# A helical minibinder against a CGGC domain-containing protein

The starting design is a 77-residue minibinder with three helices, and its target is a CGGC domain-containing protein from Desulfolutivibrio.

Target sequence: MAHIGILICGRYSSCAGGKCLRSMKERVGGFAQYPETEELTLVGYASCGGCPGGNVEYAPLEMIKNGVSVIHLATGMVVGYPPCPYIRQFKEYIESAFHIPVVVGTHPIPLKYQTTHASLPFWKDMGMADLAGRLFAEDRQTMALYD

Starting design: NERARWRRRLLRRLRDPDLSPELRRLLRRLIRAFDIEWDHYDRLYGDEDVPEPDFARASQPFADAWLAFFKALAASQ

Backbone model:
């Protein structure tokens, strides 16, 4: 059983988690890595709190109280306009300070964003495609469902 | 706003007499890096024009100072 925590970008909190929770149910994007026989239980859902992400400092502690085993950084951090510039530091901090694995990504990258983000210098220079490679592994039909 | 509230929290930490000299040094660096990041971020989002293409690279000194302080803080507890 995997106890899932999700941290979203505060700039994209108005989506109400719809795409993140649907991708967890459908086991796509960042959730494709789990065996079909492993149950996934959501035990935490939190915003980074808005830039510079003050909630990241302590939200994992509350998720630990709920038995979190893995934390997903939501796809909005990767495909925001601009993308979150702190995502690597957030991942490193959570993994090193709390010893909880961090997966970059929830839902697949929306198809409409794949070409626009590939052309951004920040995207290339910061290695965002390498960081979120599983989110690019979905077929075009699946990615279009998250537009 | 969240940035101002966040900065005030750092200033409160800086007044803690029990902070080690190393944590104090890292925290002062973080506060200076945050003030630079704040100005940089406001320039990118203060106009409805497209964000500067390299804004994230310019944010890395702040992100690294953030990581260094909070990793050291966690290790001290």
């Amino acid at each position: 059983m995997a106890h899932i925590g999700i941290l979203i970008c505060g700039r994209y909190s108005s989506c109400a988690g719809g795409k993140c929770l649907r991708s967890m149910k459908e086991r796509v994007g960042g959730f494709a890595q789990y065996p079909e026989t492993e149950e996934l239980t959501l035990v935490g859902y939190a915003s980074c709190g808005g830039c510079p992400g003050g909630n990241v400092e302590y939200a994992p502690l509350e998720m630990i109280k709920n038995g979190v085993s893995v934390i997903h950084l939501a796809t909005g951090m990767v495909v925001g306009y601009p993308p979150c510039p702190y995502i690597r530091q957030f991942k490193e901090y959570i993994e090193s300070a709390f010893h909880i694995p961090v997966v970059v990504g929830t839902h697949p990258i929306p198809l409409k964003y794949q070409t626009t983000h590939a052309s951004l210098p920040f995207w290339k220079d910061m290695g965002m495609a390498d960081l979120a490679g599983r989110l690019f592994a979905e077929d075009r039909q699946t990615m279009a469902l998250y537009d | 706003n969240e940035r101002a509230r966040w900065r005030r929290r750092l200033l409160r930490r800086l007044r803690d007499p029990d902070l080690s000299p190393e944590l104090r040094r890292l925290l002062r660096r973080l506060i200076r890096a945050f003030d630079i990041e704040w100005d940089h971020y406001d320039r990118l989002y203060g106009d409805e024009d497209v964000p500067e293409p390299d804004f994230a690279r310019a944010s890395q000194p702040f992100a690294d100072a953030w990581l260094a302080f909070f990793k050291a803080l966690a290790a001290s507890q």

The binder's third helix lies along the target's P85, Y86, Q89 and Y93, with one end against F122 and M126. Its first and second helices meet the glycine-rich target loop around C51 and P52, while the linker before the third helix rests on the target's Y81 and P82.

All structures here are computed, and every statement about binding is a prediction drawn from a modeled interface, not a measurement. Each variant is compared with the reference, the best design up to that point. Mutations always refer to the binder.

## The glycine-rich loop and the helix beside it

Q: Binder R3 grazes target C51 and P52, and binder W66 lies against target V56, F90 and Y93. What do R3F and W66R do?

A: Predicted affinity is about unchanged, so the starting design remains the reference. In a shifted pose, F3 packs on target C51 and P52 and forms a backbone hydrogen bond with C51. R66 makes a salt bridge with target E57 and hydrogen bonds to Q89 and the backbone of P52 and G53. These gains may offset the lost tryptophan packing.

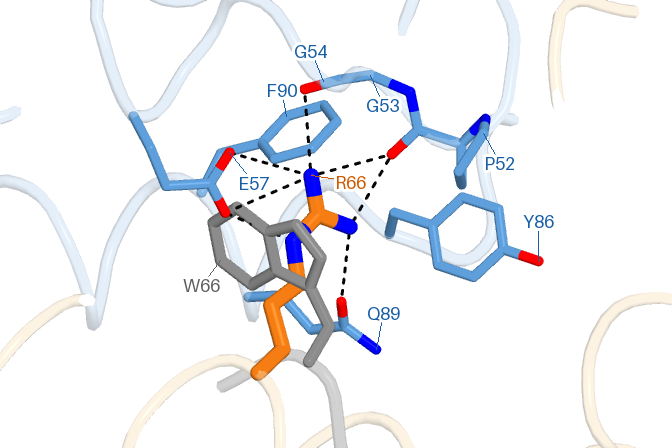
W66R near target P52, G53, E57 and Q89, with the old side chain gray, the new one orange and target residues blue. Each close-up shows one of several predicted models, with close polar atoms joined by dashes; the discussion ignores those that don't recur across predictions.

Q: Binder W6 touches target P52 and hydrogen-bonds to E57, F62 rests on target P52 and Y86, and F70 on target E57 and Y93. How do W6L, F62L and F70Y fare?

A: Predicted affinity decreases sharply. The model cannot place the binder reliably, so there are no new contacts to read. Removing two aromatic rings around target P52 is a plausible cause, since proline stacks well against them.

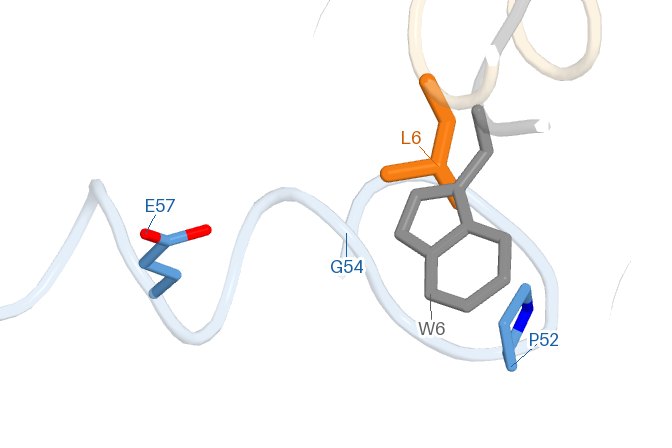
W6L beside target P52, G54 and E57.

Q: What about R13Q and A56K, where binder R13 only brushes target E57 and binder A56 nestles against target P85, F122 and M126?

A: The pair is predicted to weaken binding greatly. Q13 has no lasting contact, K56 just reaches target D125, and binder Q60 loses its hydrogen bonds to target P85 and Q89. A charged lysine probably suits this nonpolar patch poorly.

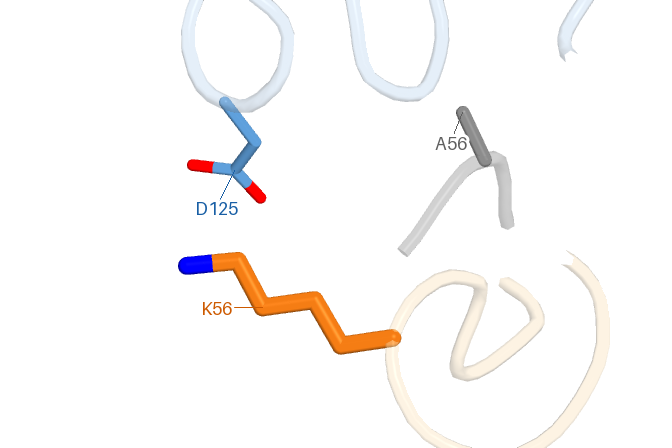
A56K near target D125, with the old binder laid onto the new pose.

Q: Binder Y41 contacts target C51, F62 contacts target P52 and Y86, and L67 spans target Q89, E92 and Y93. What follows from Y41F, F62M and L67A?

A: A large decrease in predicted affinity follows, and no dependable pose emerges. Losing a ring and shortening a leucine may strip too much packing from the third helix, though no single mutation can be blamed.

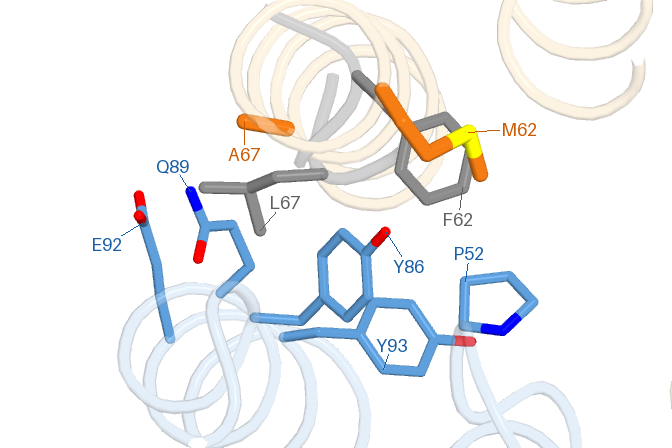
F62M and L67A with target P52, Y86, Q89, E92 and Y93.

Q: How does the design respond to F55Y and W66F, given that binder F55 sits on target P82, P83, P85 and F122, and W66 on target V56, F90 and Y93?

A: Predicted affinity decreases. Y55 keeps target P82 and P85 but not P83 or F122, and F66 no longer reaches target V56. Both rings appear to cover less surface, which a new salt bridge from binder R13 to target E57 does not make up for.

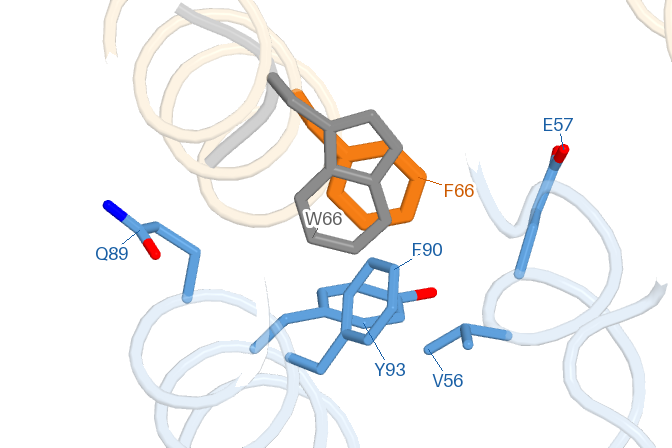
W66F among target V56, E57, Q89, F90 and Y93.

Q: Binder E2 skims target G49 and C51, while binder F34 leans on target P52. What is the effect of E2D and F34M?

A: They are predicted to weaken binding considerably. D2 stays at the fringe of the loop, and M34 holds no steady contact. Binder Y41 also leaves target C51, and F55 leaves target F122. The ring at 34 may help support the surrounding interface.

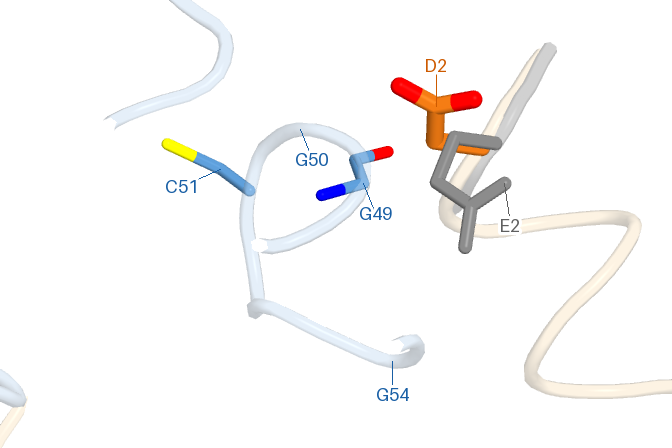
E2D beside target G49, G50, C51 and G54.

## The surface around target P85, Y86 and Q89

Q: Binder F34 touches target P52, A56 touches target P85, F122 and M126, and Q60 hydrogen-bonds to target Q89 and the P85 backbone. What happens with F34L, A56L and Q60N?

A: Predicted affinity decreases steeply. L56 still meets target F122 and M126, but L34 and N60 lose their hold on the target. Asparagine is probably too short for the bonds glutamine makes, and leucine does not replace the ring against P52.

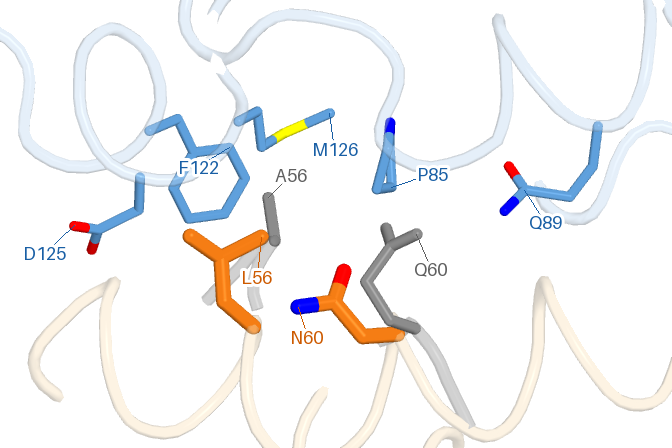
A56L and Q60N near target P85, Q89, F122 and M126.

Q: And F34L with E37R and A63S? Besides F34 on target P52, this involves binder E37, which hydrogen-bonds to and packs against target Y86, and A63, tucked against target Y86 and Q89.

A: This combination is predicted to weaken binding severely, and the binder's placement is uncertain. A charge reversal and an added hydroxyl may disturb the fit around target Y86, although the loss of F34 could also account for the result.

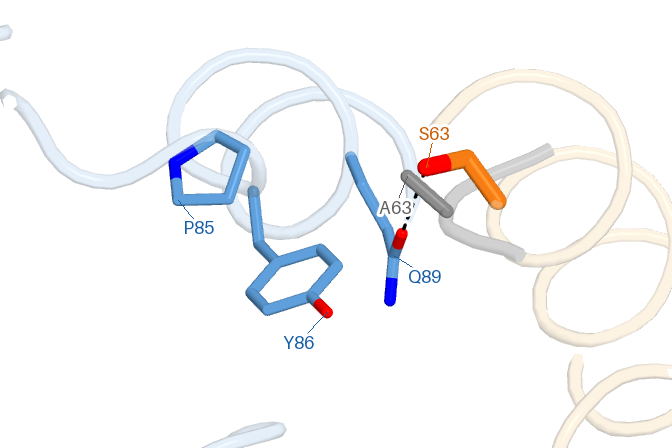
A63S next to target P85, Y86 and Q89.

Q: Binder R13 lightly touches target E57, V50 rests on target Y81, and Q60 bonds to target P85 and Q89. Where do R13E, V50N and Q60K lead?

A: They lead to a large decrease in predicted affinity. None of the new side chains keeps a stable contact, and binder D64 also loses its hydrogen bond to target Q89. Lysine cannot accept a hydrogen bond as glutamine can, and asparagine is likely a poorer partner than valine for the Y81 ring.

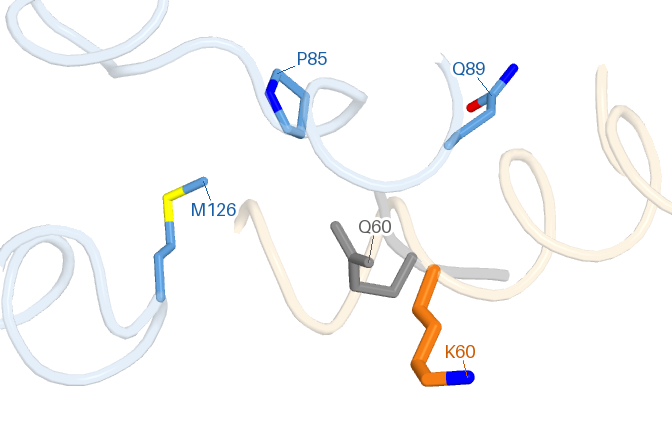
Q60K near target P85, Q89 and M126.

## Target P52, E57 and Y93

Q: Binder W6 meets target P52 and E57, D39 has no regular target contact, and W66 lies on target V56, F90 and Y93. What comes of W6F, D39R and W66R?

A: Predicted affinity increases, and this variant becomes the reference with all three mutations. F6 packs on target P52 and G54, while R39 stays off the interface. R66 forms a salt bridge with target E57, hydrogen-bonds to the P52 and G53 backbone, and touches Q89. Binder R3 gains a hydrogen bond to target Y86, though Q60 and D64 lose theirs to target Q89.

Arginine suits a site offering an acid and backbone carbonyls. However, W66R with R3F leaves the prediction level, so the gain may depend on the accompanying mutations.

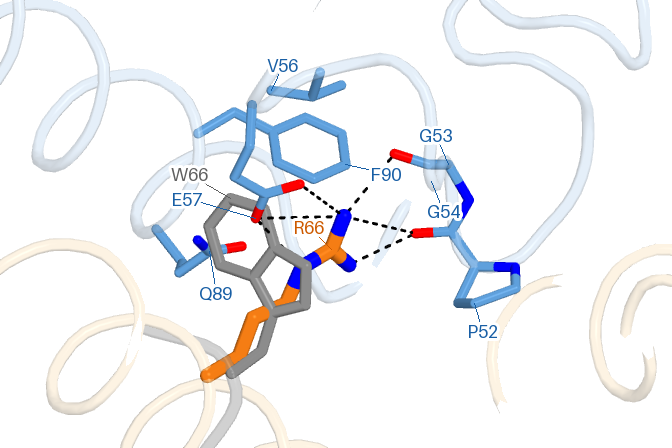
W66R with target P52, G53, E57, Q89 and F90.

Q: In this reference, binder Q60 has no persistent contact, while L67 covers target Q89, E92 and Y93. What do Q60D and L67A change?

A: The two are predicted to weaken binding. The pose moves, D60 only grazes target P85 and Y86, and A67 keeps just Q89. Binder R3 and E37 lose their hydrogen bonds to target Y86. Alanine seems too small to cover the patch that leucine does.

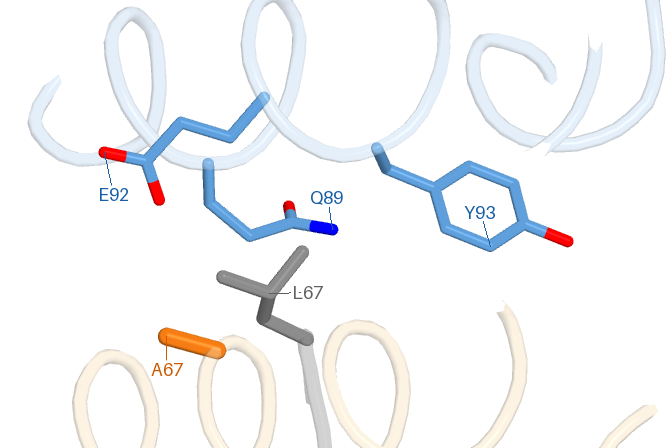
L67A opposite target Q89, E92 and Y93.

Q: Binder R9 hydrogen-bonds to the backbone of target G54, and F70 packs against target E57 and Y93. How do R9Y and F70E perform?

A: Predicted affinity decreases greatly, with no trustworthy pose. Glutamate at 70 would remove a ring and put a negative charge near target E57, a likely penalty. Tyrosine at 9 may also fail to replace arginine's backbone bond.

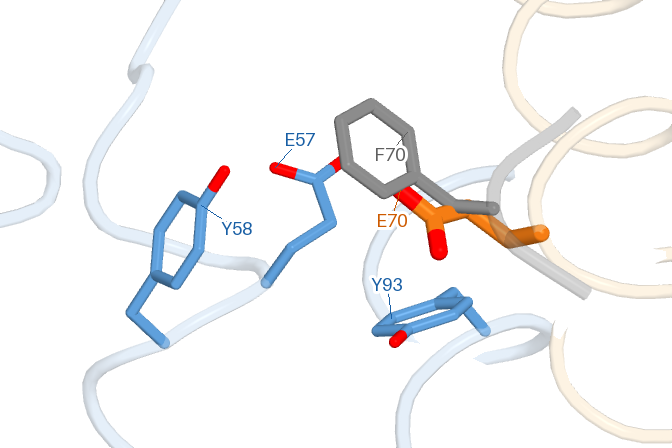
F70E near target E57, Y58 and Y93, with the variant laid onto the earlier design's pose.

Q: What happens with F6W and Y45F, when binder F6 lies on target P52 and G54 and binder Y45 on target P82?

A: There is a decrease in predicted affinity. W6 keeps target P52 but not G54, F45 touches target R11, P82 and P85, and binder R3 loses its bond to target Y86. The smaller ring may fit the loop better, but Y45F could equally be responsible.

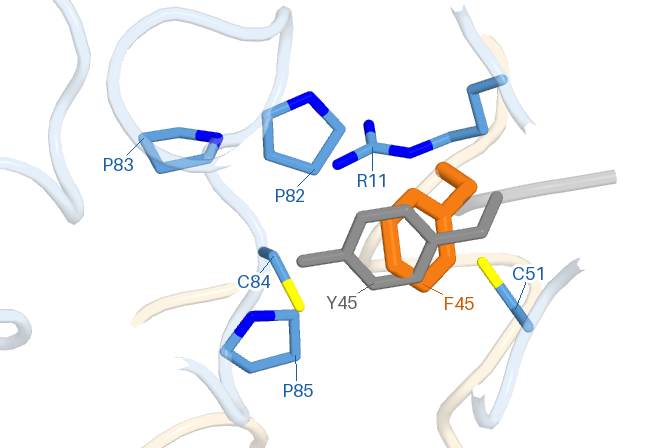
Y45F among target R11, C51, P82, P83 and P85.

Q: Binder E2 now rests against target G49 and G50. What if E2N accompanies Y45F, which again alters the ring on target P82?

A: The variant is predicted to weaken binding. N2 keeps only target G50, F45 has no consistent contact, and binder D54 comes close to the like-charged target D125. Both variants with Y45F do worse, hinting that the hydroxyl matters, although the contacts do not show why.

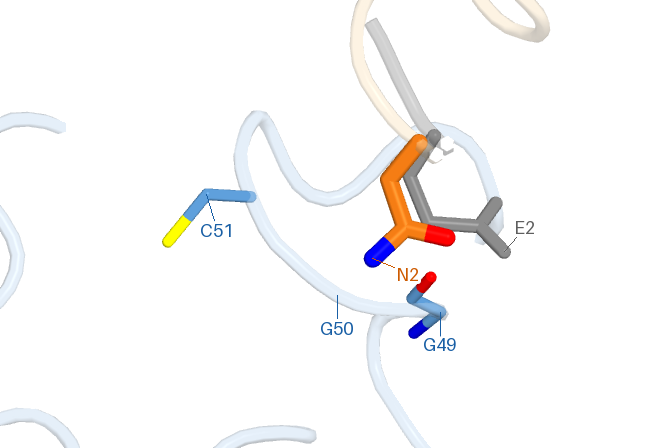
E2N alongside target G49, G50 and C51.

Q: Binder R66 pairs with target E57, bonds to the P52 and G53 backbone and touches Q89, while F70 lies on target E57 and Y93. What do R66W and F70W bring?

A: Predicted affinity decreases despite broad packing. W66 touches target V56, E57, Q89, F90 and Y93, and W70 adds target Y58 to the old contacts. The added surface apparently does not repay the loss of arginine's salt bridge and hydrogen bonds in this design.

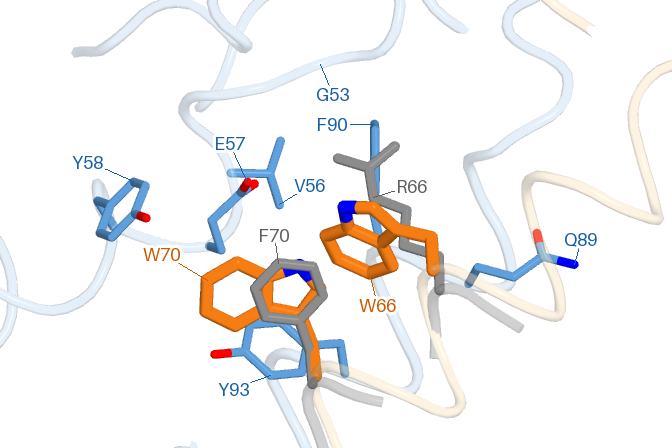
R66W and F70W against target V56, E57, Y58, Q89, F90 and Y93.

## The F122 patch and the edges of the site

Q: Binder R13 hydrogen-bonds to target Y58, E37 hydrogen-bonds to target Y86, and F55 sits on target P85. What is the result of R13E, E37D and F55L?

A: Together they are predicted to weaken binding. E13 loses its contact, D37 preserves the bond to target Y86, and L55 moves from target P85 to P121 and F122. Giving up the Y58 bond and the ring on P85 seems more costly than shortening the acid.

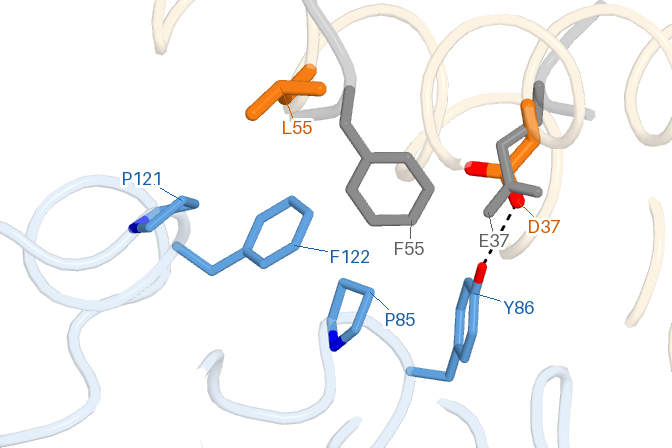
F55L and E37D with target P85, Y86, P121 and F122.

Q: Binder R3 touches target P52 and hydrogen-bonds to Y86, while binder A56 now scarcely reaches target F122. How do R3F and A56W turn out?

A: They are predicted to strengthen binding, and both enter the new reference. F3 packs on target C51 and P52, and W56 on target P85 and M126. Binder R57 gains a salt bridge with target D125, Q60 regains its bond to target Q89, and A63 returns to target Y86. The rings probably cover nonpolar surface at separate parts of the site, though their contributions cannot be told apart.

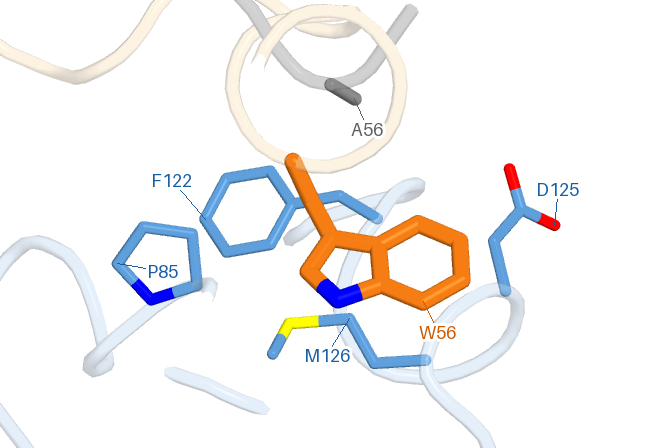
A56W beside target P85, F122, D125 and M126.

Q: Binder E37 bonds to and packs against target Y86, L67 covers target Q89, E92 and Y93, and A74 brushes target Y93 and A97. What about E37D, L67A and A74K?

A: Predicted affinity decreases. D37 keeps the hydrogen bond but not the packing, A67 hardly reaches target Y93, and K74 touches target F98. Binder P51 also leaves target Y81 and P82. As in the other L67A variants, lost leucine packing is a likely contributor.

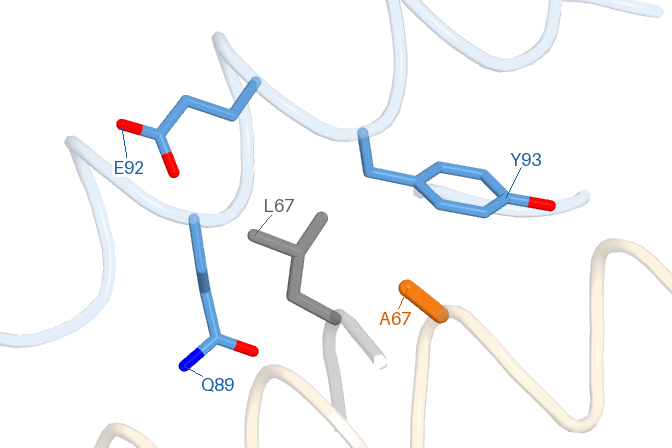
L67A facing target Q89, E92 and Y93.

Q: Binder F6 lies on target P52 and G54, Y45 on target P82, and A74 lightly against target Y93 and A97. What do F6K, Y45S and A74L do?

A: They are predicted to weaken binding substantially. In an altered pose, K6 touches target P52 and forms a salt bridge with E57, L74 meets target F98, and S45 makes no lasting contact. Binder P51 and F55 both leave target P82, suggesting that the tyrosine helps organize that corner.

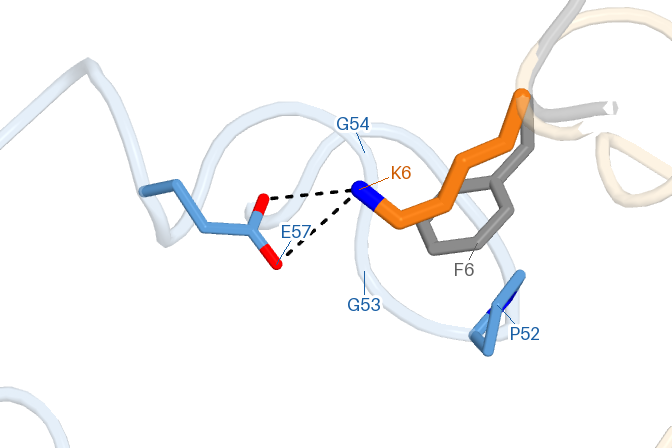
F6K near target P52, G53, G54 and E57.

## What this target wants from a binder

The best design carries R3F, W6F, D39R, A56W and W66R. Its modeled interface is confident, and its predicted affinity is higher than that of the starting design.

Final design: NEFARFRRRLLRRLRDPDLSPELRRLLRRLIRAFDIEWRHYDRLYGDEDVPEPDFWRASQPFADARLAFFKALAASQ

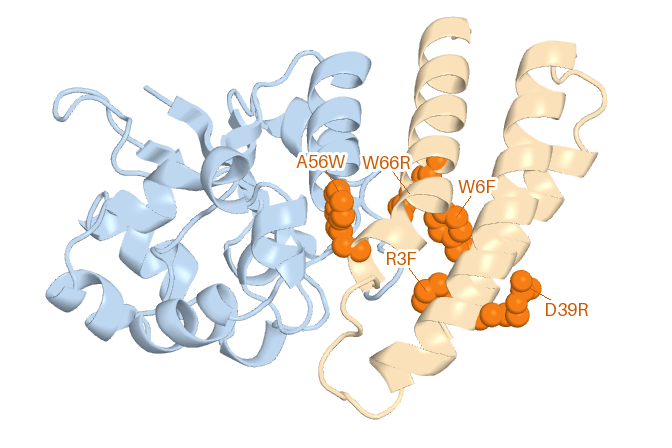
The final complex, with the target pale blue, the binder pale orange and side chains that differ from the start shown as orange spheres.

Every variant combines mutations, so preferences at single positions are inferences. Around target P52, the predictions favor phenylalanine at binder positions 3, 6 and 62. They also favor keeping F34, even though it has no steady target contact in the final model. Arginines suit the polar side of this loop: binder R66 engages target E57 and the P52 and G53 backbone, R9 the G54 backbone, and R13 target Y58.

On the surface formed by target P82, P85, F122 and M126, the predictions favor binder Y45, F55 and W56, with V50 and P51 against target Y81. Around target Y86 and Q89, they favor the hydrogen-bonding E37, Q60 and D64 and a small A63. Binder L67 and F70 cover target Y93, while R57 and K71 pair with target D125 and E92.

The predictions argue against replacing the rings at binder positions 34 and 62, trimming Y45 or L67, shortening Q60, putting lysine at 6 or 56, and placing an acid at 13 or 70, near target E57.